# Designing a nanobody against a Cytobacillus DUF3942 protein

The target is a DUF3942 domain-containing protein from Cytobacillus.

Target sequence: MNREEVVSKIRKNVADKDKELIIKCFEDLRYSSIYFYHLELDLKAKYDDLEFKNEIYHFFSLRLKENILRVTVDQEFKRIYVNKASNSGVERIDEIAVINGKLICDKGEFSLNQVNEYLSDCYAMLFTS

Starting nanobody, numbered sequentially rather than by an antibody scheme: EVQLVESGGGLVQPGGSLRLSCAASGGTLSNDDIGWFRQAPGKEREFVAAILGYDDEKAYADSVKGRFTISADNSKNTAYLQMNSLKPEDTAVYYCAKLSGRTWSDWGQGTLVTVSS

Folding the sequences together gives this model.
């Protein structure tokens, strides 16, 4: 194995680890959102417009009334995009990438507690009945 | 890169209908978030409707909900805005755009809709 081949294998291994972090992050976000969906379904019951959609390793979306949280992961598993849609439009509210082996979002190092902020941003009106 | 061209605007009486088209070239619309916006004279551009690329979810401004329907036909690389029960306050230049990152981009030239008797 020559030097160029060694360097290529090292770069691939780092990229594979970063990809695993993105995939795990996306799945953690998806499971947290599914848990919220089931909790809301049980507690608030009978919302015709409460819906969860997903495609594994691509996207998921959670609609409640006029508001949609949509999370996507790019085809190369380098970035996660967090969008919201409402009667005011569509906007990207966060973007998660790996920098120096760490998940980084708009506020700095990503933690799963960030999902509560996404849900609150999209669905705050439900908590002020 | 992607170029969006709006068409289908015109003069229509109150209560009438129009269908706007947003045709794309130089790229595909599939998997993209596409939005319709409008700007009346002397006012800021405002959101009208959006269709989300991956899950076909739709969002509407309150002022048009129930009257306007957004859709897309990926085989024609075109998004549509069906406008029913048109009112004089719907008079505006209508634009389509694509959400690129944090900003709406690739704006078309606009198509004028005039609702007047």
């Amino acid at each position: 194995m020559n030097r160029e081949e060694v360097v290529s294998k090292i770069r691939k291994n780092v990229a594979d680890k970063d990809k695993e972090l993105i995939i795990k992050c996306f799945e953690d976000l998806r499971y947290s959102s599914i848990y919220f969906y089931h909790l809301e379904l049980d507690l608030k019951a009978k919302y015709d417009d409460l819906e969860f959609k997903n495609e594994i390793y691509h996207f998921f979306s959670l609609r409640l009334k006029e508001n949609i949280l949509r999370v996507t992961v790019d085809q190369e598993f380098k970035r996660i995009y967090v969008n919201k849609a409402s009667n005011s439009g569509v906007e990207r509210i966060d973007e998660i990438a790996v920098i120096n082996g760490k998940l980084i979002c708009d506020k700095g190092e990503f933690s799963l507690n960030q999902v509560n902020e996404y849900l609150s941003d999209c669905y705050a009106m439900l908590f002020t009945s | 890169e992607v170029q969006l061209v709006e068409s289908g605007g015109g003069l229509v009486q109150p209560g009438g209908s129009l269908r706007l088209s947003c045709a794309a070239s130089g790229g595909t619309l599939s998997n993209d978030d596409i939005g319709w916006f409008r700007q009346a004279p002397g006012k800021e551009r405002e959101f009208v409707a959006a269709i989300l690329g991956y899950d076909d979810e739709k969002a509407y401004a309150d002022s048009v909900k129930g009257r306007f329907t957004i859709s897309a036909d990926n085989s024609k690389n075109t998004a549509y805005l069906q406008m029913n029960s048109l009112k004089p306050e719907d008079t505006a230049v209508y634009y389509c755009a694509k959400l690129s990152g944090r900003t709406w981009s690739d704006w078309g030239q606009g198509t004028l809709v005039t609702v007047s008797s």

All structures and outcomes here are computed predictions, and none has been checked by experiment.

1. What happens when the starting nanobody takes G53V and Y54W in CDR2? The pair is predicted to be harmful. Binder Y54 rests against target H58, F59 and T72, whereas tryptophan keeps only H58. Valine loses the glycine's faint contact with target R70, and binder L99 no longer packs against target V90. The added bulk may fit this turn poorly, and the starting design remains the current lead.

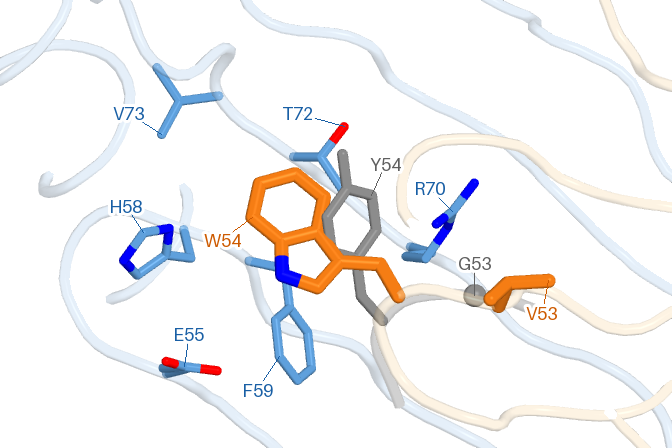
Y54W and G53V near target H58, F59, R70 and T72, with old side chains gray, new ones orange and target residues blue. In every panel, a dashed line is a polar contact in that particular model; the text goes by what most predictions agree on, which may be fewer bonds.

2. How does Y54R fare alongside R102F in CDR3? The modelled interface deteriorates sharply. Binder R102 lies against target R92 and forms salt bridges with target E95 and D106, which phenylalanine cannot do. Y54R also removes the ring beside target H58 and F59. Either could matter, but the design cannot be placed reliably, so its new contacts are unknown.

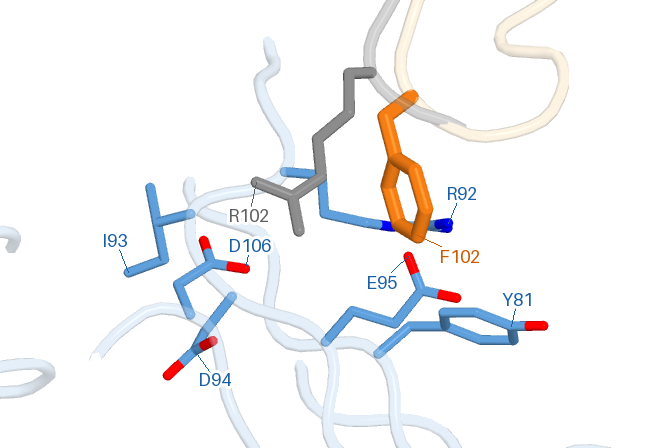
R102F laid onto the earlier design's pose, near target R92, E95 and D106.

3. What if CDR3 takes both L99I and R102G? Predicted affinity decreases greatly, and no dependable pose emerges. Isoleucine reshapes the side chain that meets target V90, while glycine removes the one that reaches target E95 and D106. Lost charge pairing and a more flexible loop are plausible causes.

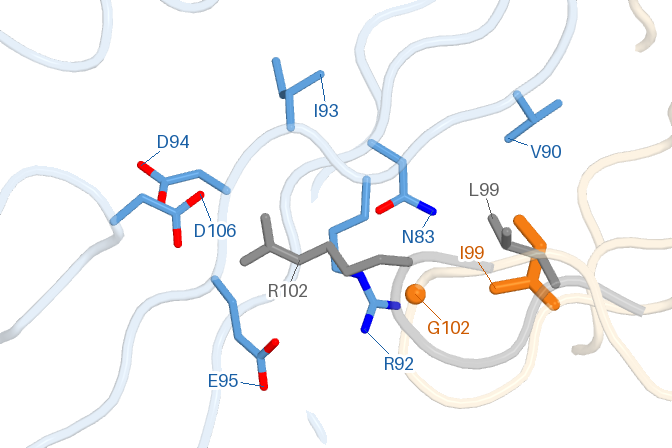
R102G and L99I laid onto the earlier design's pose, near target V90, R92, E95 and D106.

4. Do Y54G and R102D help or hurt? They are expected to hurt. Binder D102 forms a salt bridge with target R92, but gives up those to target E95 and D106 and puts a negative charge near E95. Binder G54 only grazes target F59. Elsewhere, binder D33 loses its hydrogen bond to target N83, and binder L52 comes away from target I68 and V90. The new charge pair apparently does not repay these losses.

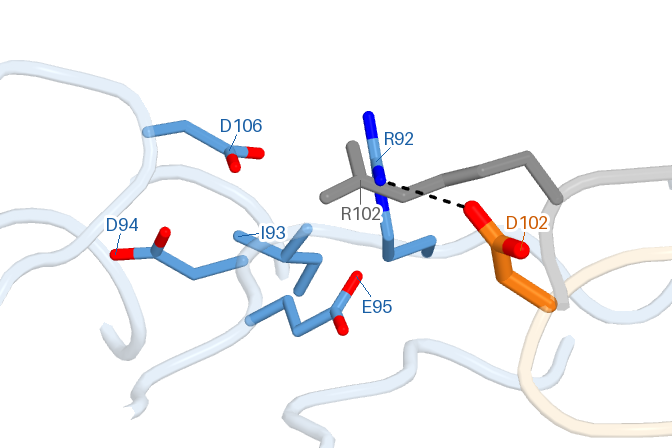
R102D beside target R92, E95 and D106.

5. What comes of A50I in CDR2 with G101Y in CDR3? The modelled interaction gets much weaker. In the current lead, binder A50 just brushes target V90, and binder G101 does the same to target R92. Such light contact need not mean there is room to grow. Crowding is possible, although there is no trustworthy pose to confirm it.

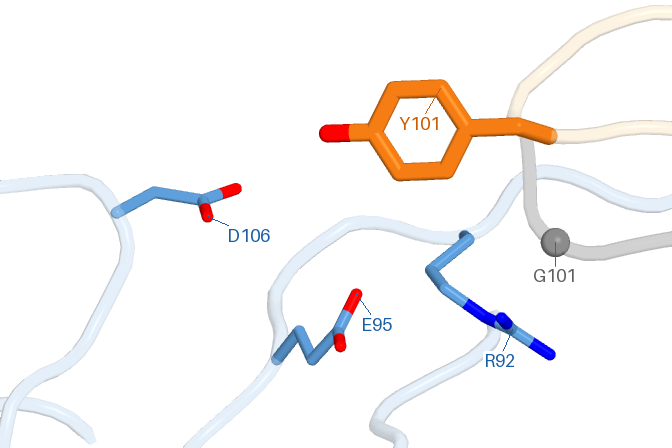
G101Y beside target R92, E95 and D106.

6. How does the design respond to E57D and A59R in CDR2? The combination is predicted to be very harmful and leaves the binder's placement uncertain. Binder E57 pairs with target K53 and R63, and aspartate keeps that charge on a shorter side chain. Binder A59 sits lightly against target A85 and S86, where a long, positive arginine may not fit. This design cannot separate the two effects.

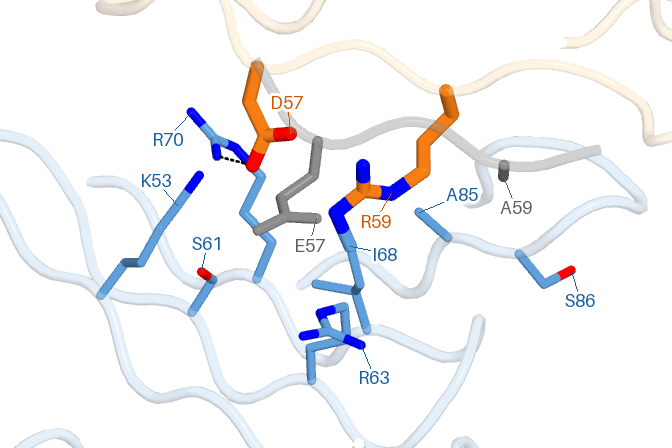
E57D and A59R near target K53, R63, A85 and S86.

7. What is the effect of L29I in CDR1 with K58T in CDR2? The modelled interface improves, and both substitutions enter the current lead. The contacts do not explain why. Binder position 29 has no lasting target contact in either form, and T58 keeps the backbone hydrogen bond to target R63 that lysine makes. Binder E57 even loses its packing against target K53, though their salt bridge remains.

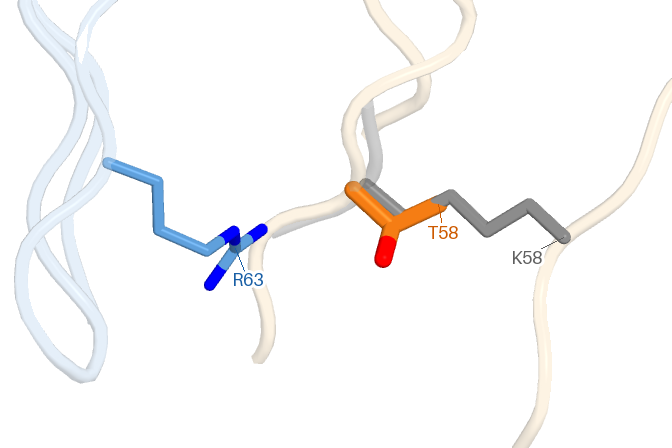
K58T beside target R63.

8. Where do D55N and L99Y take the design? Predicted affinity decreases steeply, with no reliable pose. Binder D55 lies against target F59 and hydrogen-bonds to target S61 and, through the backbone, K53. Asparagine could keep such bonds but lacks the negative charge that may suit this basic neighbourhood. Tyrosine might also be too large for the leucine's place beside target V90.

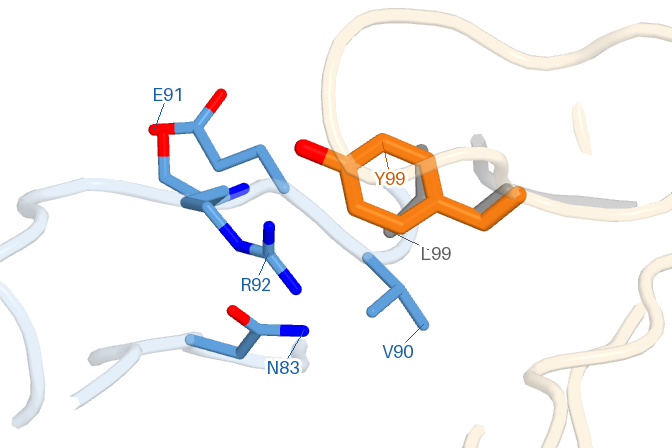
L99Y laid onto the earlier design's pose, near target N83, V90, E91 and R92.

9. What happens when Y54G is paired with E57D? The modelled interaction gets stronger, and this design becomes the current lead. Binder D57 keeps the salt bridge to target K53 and the packing on I68, trades target R63 for R70, and adds a hydrogen bond to target S61. Meanwhile the tyrosine's contacts vanish, binder D33 loses its bridge to target R70, and binder L52 leaves target I68 and A85. The shorter acid's network plausibly outweighs these costs. Both substitutions appear in earlier, weaker designs, so a poor pair does not condemn each member.

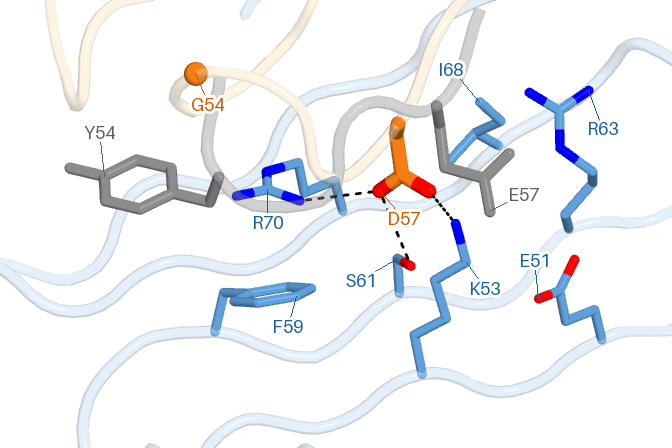
E57D and Y54G near target K53, S61, R63, I68 and R70.

10. How do L52A and D57Y affect the current lead? They are expected to hurt badly. Alanine shortens a side chain that rests on target R70 and V90, and tyrosine cannot reproduce the aspartate's salt bridges to target K53 and R70. No convincing pose results, perhaps because packing and charge pairing are removed together.

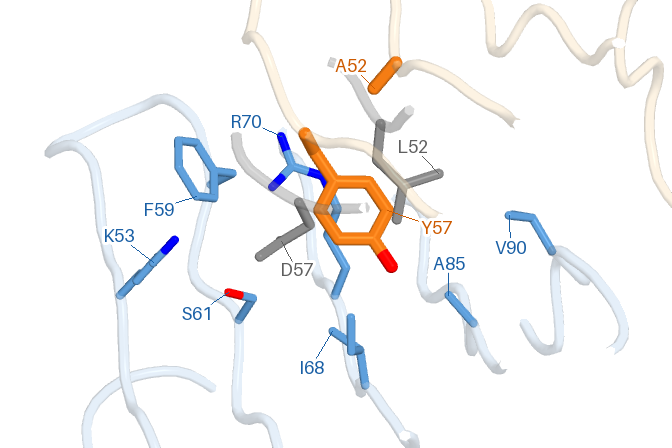
D57Y and L52A near target K53, I68, R70 and V90.

11. What about D33E in CDR1 with D56S in CDR2? Predicted affinity increases, and both are carried forward in the current lead. Binder D56 hardly reaches target K53, while serine hydrogen-bonds to it. The longer binder E33 keeps the hydrogen bond to target N83, and binder L52 regains target A85. A well-placed hydroxyl may be worth more than a loosely placed charge, though neither substitution is tested alone.

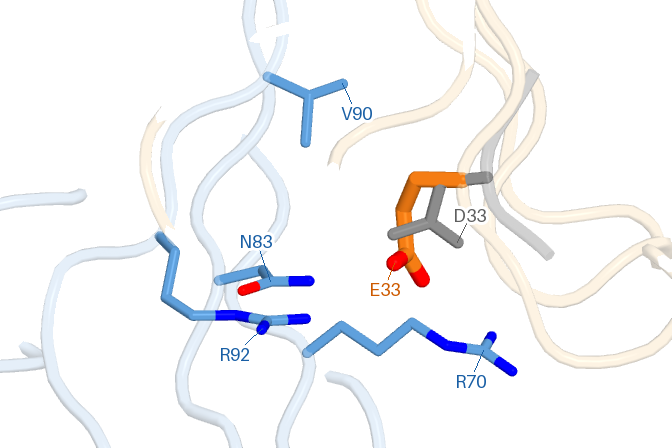
D33E near target R70, N83, V90 and R92.

12. What follows from E33L and D57T? The modelled interface deteriorates severely, and the complex has no well-defined arrangement. Leucine cannot make the glutamate's hydrogen bond to target N83. Threonine is polar but has no charge to pair with target K53 and R70. Stripping both acids from this part of the binder is a likely cause.

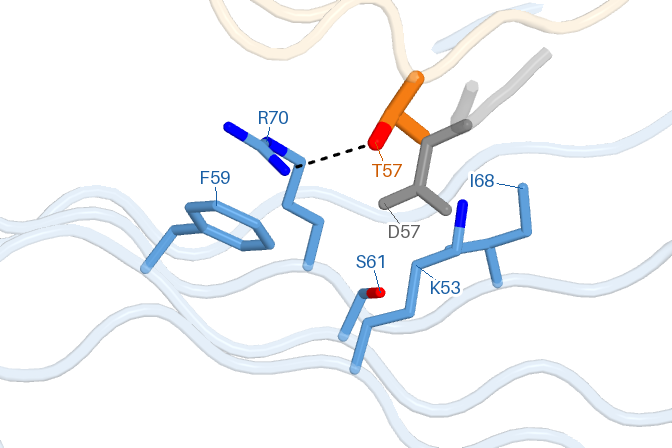
D57T beside target K53, S61, I68 and R70.

13. How does a design with G53S and L99F compare? It is predicted to bind much more weakly. Phenylalanine packs against target N83, V90 and E91, where leucine now makes only glancing contacts, and serine skims target F59 and R70. Binder E33 gains a salt bridge to target R70, and binder N31 packs against target H58. However, binder L52 loses target V90, and binder R102 loses target R92 and D106. The new contacts seem to displace more valuable ones.

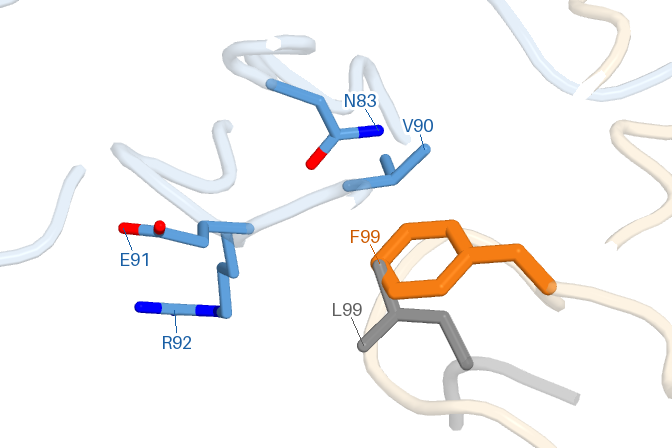
L99F beside target N83, V90, E91 and R92.

14. What if two glycines are replaced, through G53Y and G101T? This is predicted to be highly harmful. Binder Y53 settles against target H58 in place of the glycine's slight contact with target R70. Binder T101 still only brushes target R92, and binder S56 gains a backbone hydrogen bond to target K53. These contacts do not account for the decline, but the loops may need backbone shapes that favor glycine.

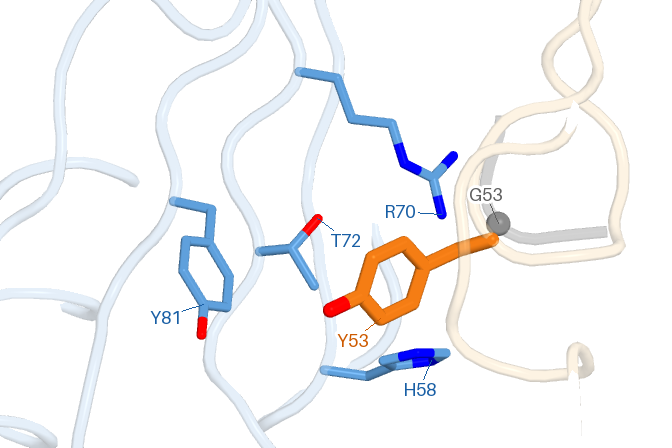
G53Y near target H58, R70, T72 and Y81.

15. Which way does E33L with G53M move the prediction? The modelled interaction gets far weaker, with no credible pose. Leucine removes the polar partner of target N83, and methionine adds a long side chain where glycine approaches target R70. Hydrophobic groups may suit this polar patch poorly, or the loop may again miss its glycine.

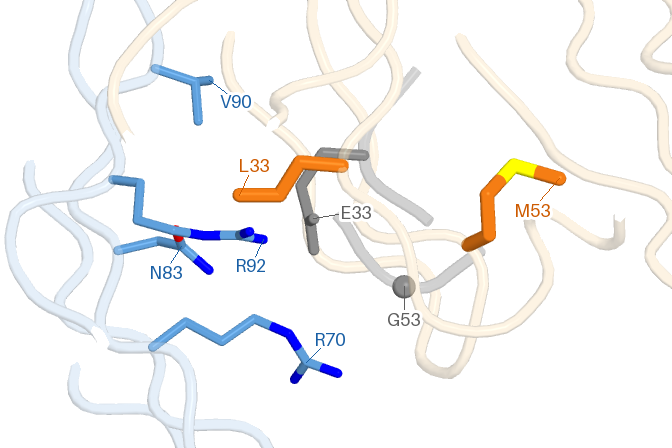
E33L and G53M near target R70, N83, V90 and R92.

16. What do D57M and G101S do together? Predicted affinity decreases by a wide margin. Methionine spreads across target E51, K53, S61, R63 and I68, but without the aspartate's salt bridges or hydrogen bond. Binder S101 stays marginal near target R92 and E95. Binder E33 and G53 pick up polar contacts with target R70, binder L52 exchanges target A85 for I68, and binder S56 loses its bond to target K53. Broad packing appears to be a poor replacement for matched charges, although the lost glycine could contribute.

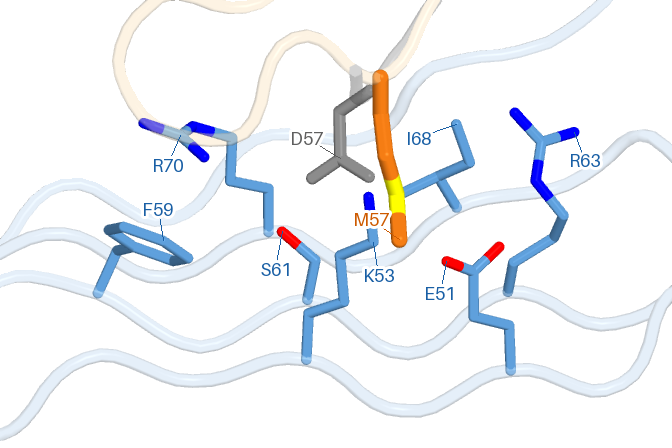
D57M near target E51, K53, S61, R63, I68 and R70.

17. How do N31R in CDR1 and T58L in CDR2 turn out? They are predicted to be harmless but bring no clear gain, so the current lead stays. Arginine swaps the asparagine's hydrogen bond to target H58 for packing against target H58 and Q75. Binder L58 keeps the backbone hydrogen bond to target R63, which probably explains why this position accepts different side chains.

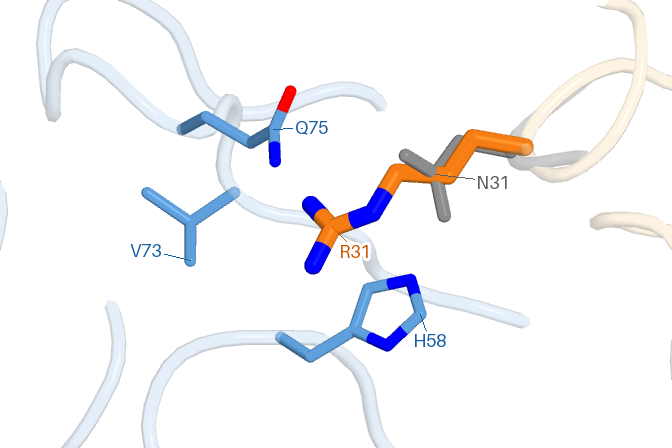
N31R beside target H58, V73 and Q75.

18. What results from N31L with A59K? The pair is expected to hurt greatly, and the binder's position becomes unclear. Leucine cannot keep the asparagine's hydrogen bond to target H58. Lysine brings bulk and positive charge near target A85, S86 and R63. The similar result for the design containing A59R suggests that long, basic residues fit poorly there, though neither design isolates the position.

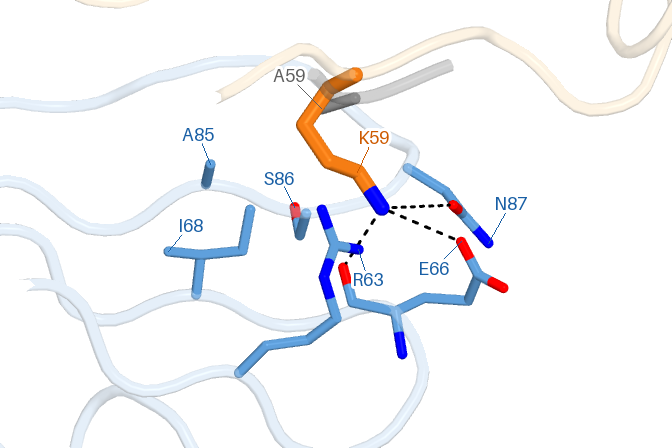
A59K near target R63, E66, A85 and S86.

The best design overall is design 11, which carries L29I, D33E, Y54G, D56S, E57D and K58T. It is predicted to bind far better than the starting nanobody, and its interface is modelled with confidence.

Final sequence: EVQLVESGGGLVQPGGSLRLSCAASGGTISNDEIGWFRQAPGKEREFVAAILGGDSDTAYADSVKGRFTISADNSKNTAYLQMNSLKPEDTAVYYCAKLSGRTWSDWGQGTLVTVSS

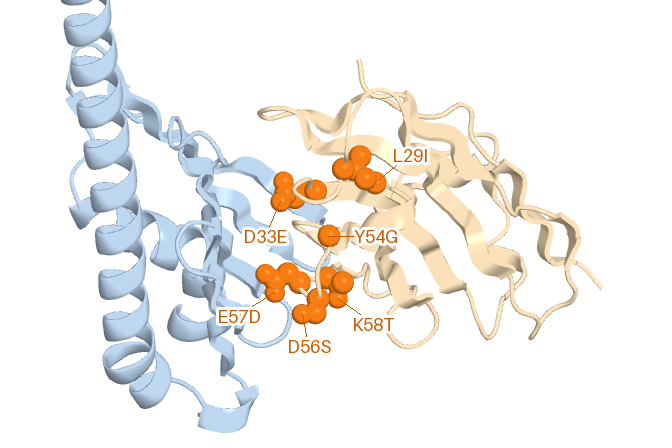
The whole final complex, with the target pale blue, the binder pale orange and side chains that differ from the start as orange spheres.

The predictions favor a binder that meets the target's basic patch with short acidic and polar side chains. Binder D57 bridges target K53 and R70 and hydrogen-bonds to target S61, binder D55 also pairs with target R70, and binder S56 bonds to target K53. In CDR1, binder E33 supplies a hydrogen bond to target N83, and binder N31 supplies one to target H58.

They also favor keeping the hydrophobic packing of binder L52 on target R70, A85 and V90, binder W104 on target V90, and binder F47 on target N87, S88 and G89. Positive side chains suit the acidic sites, with binder R102 reaching target D106 and binder K65 reaching target E66, while binder D62 bonds to target N87. Binder F47, D62, K65 and W104 are never varied, so their value is inferred from contacts alone.

Binder position 58 tolerates varied side chains, and position 54 can do without its ring when paired with D57. The predictions disfavor designs that remove the charge at binder positions 33, 55 or 57, replace R102, G53 or G101, put an aromatic ring at 99, or put a long basic residue at 59. Because every substitution comes with a partner, these preferences are inferences, firmest where several designs agree.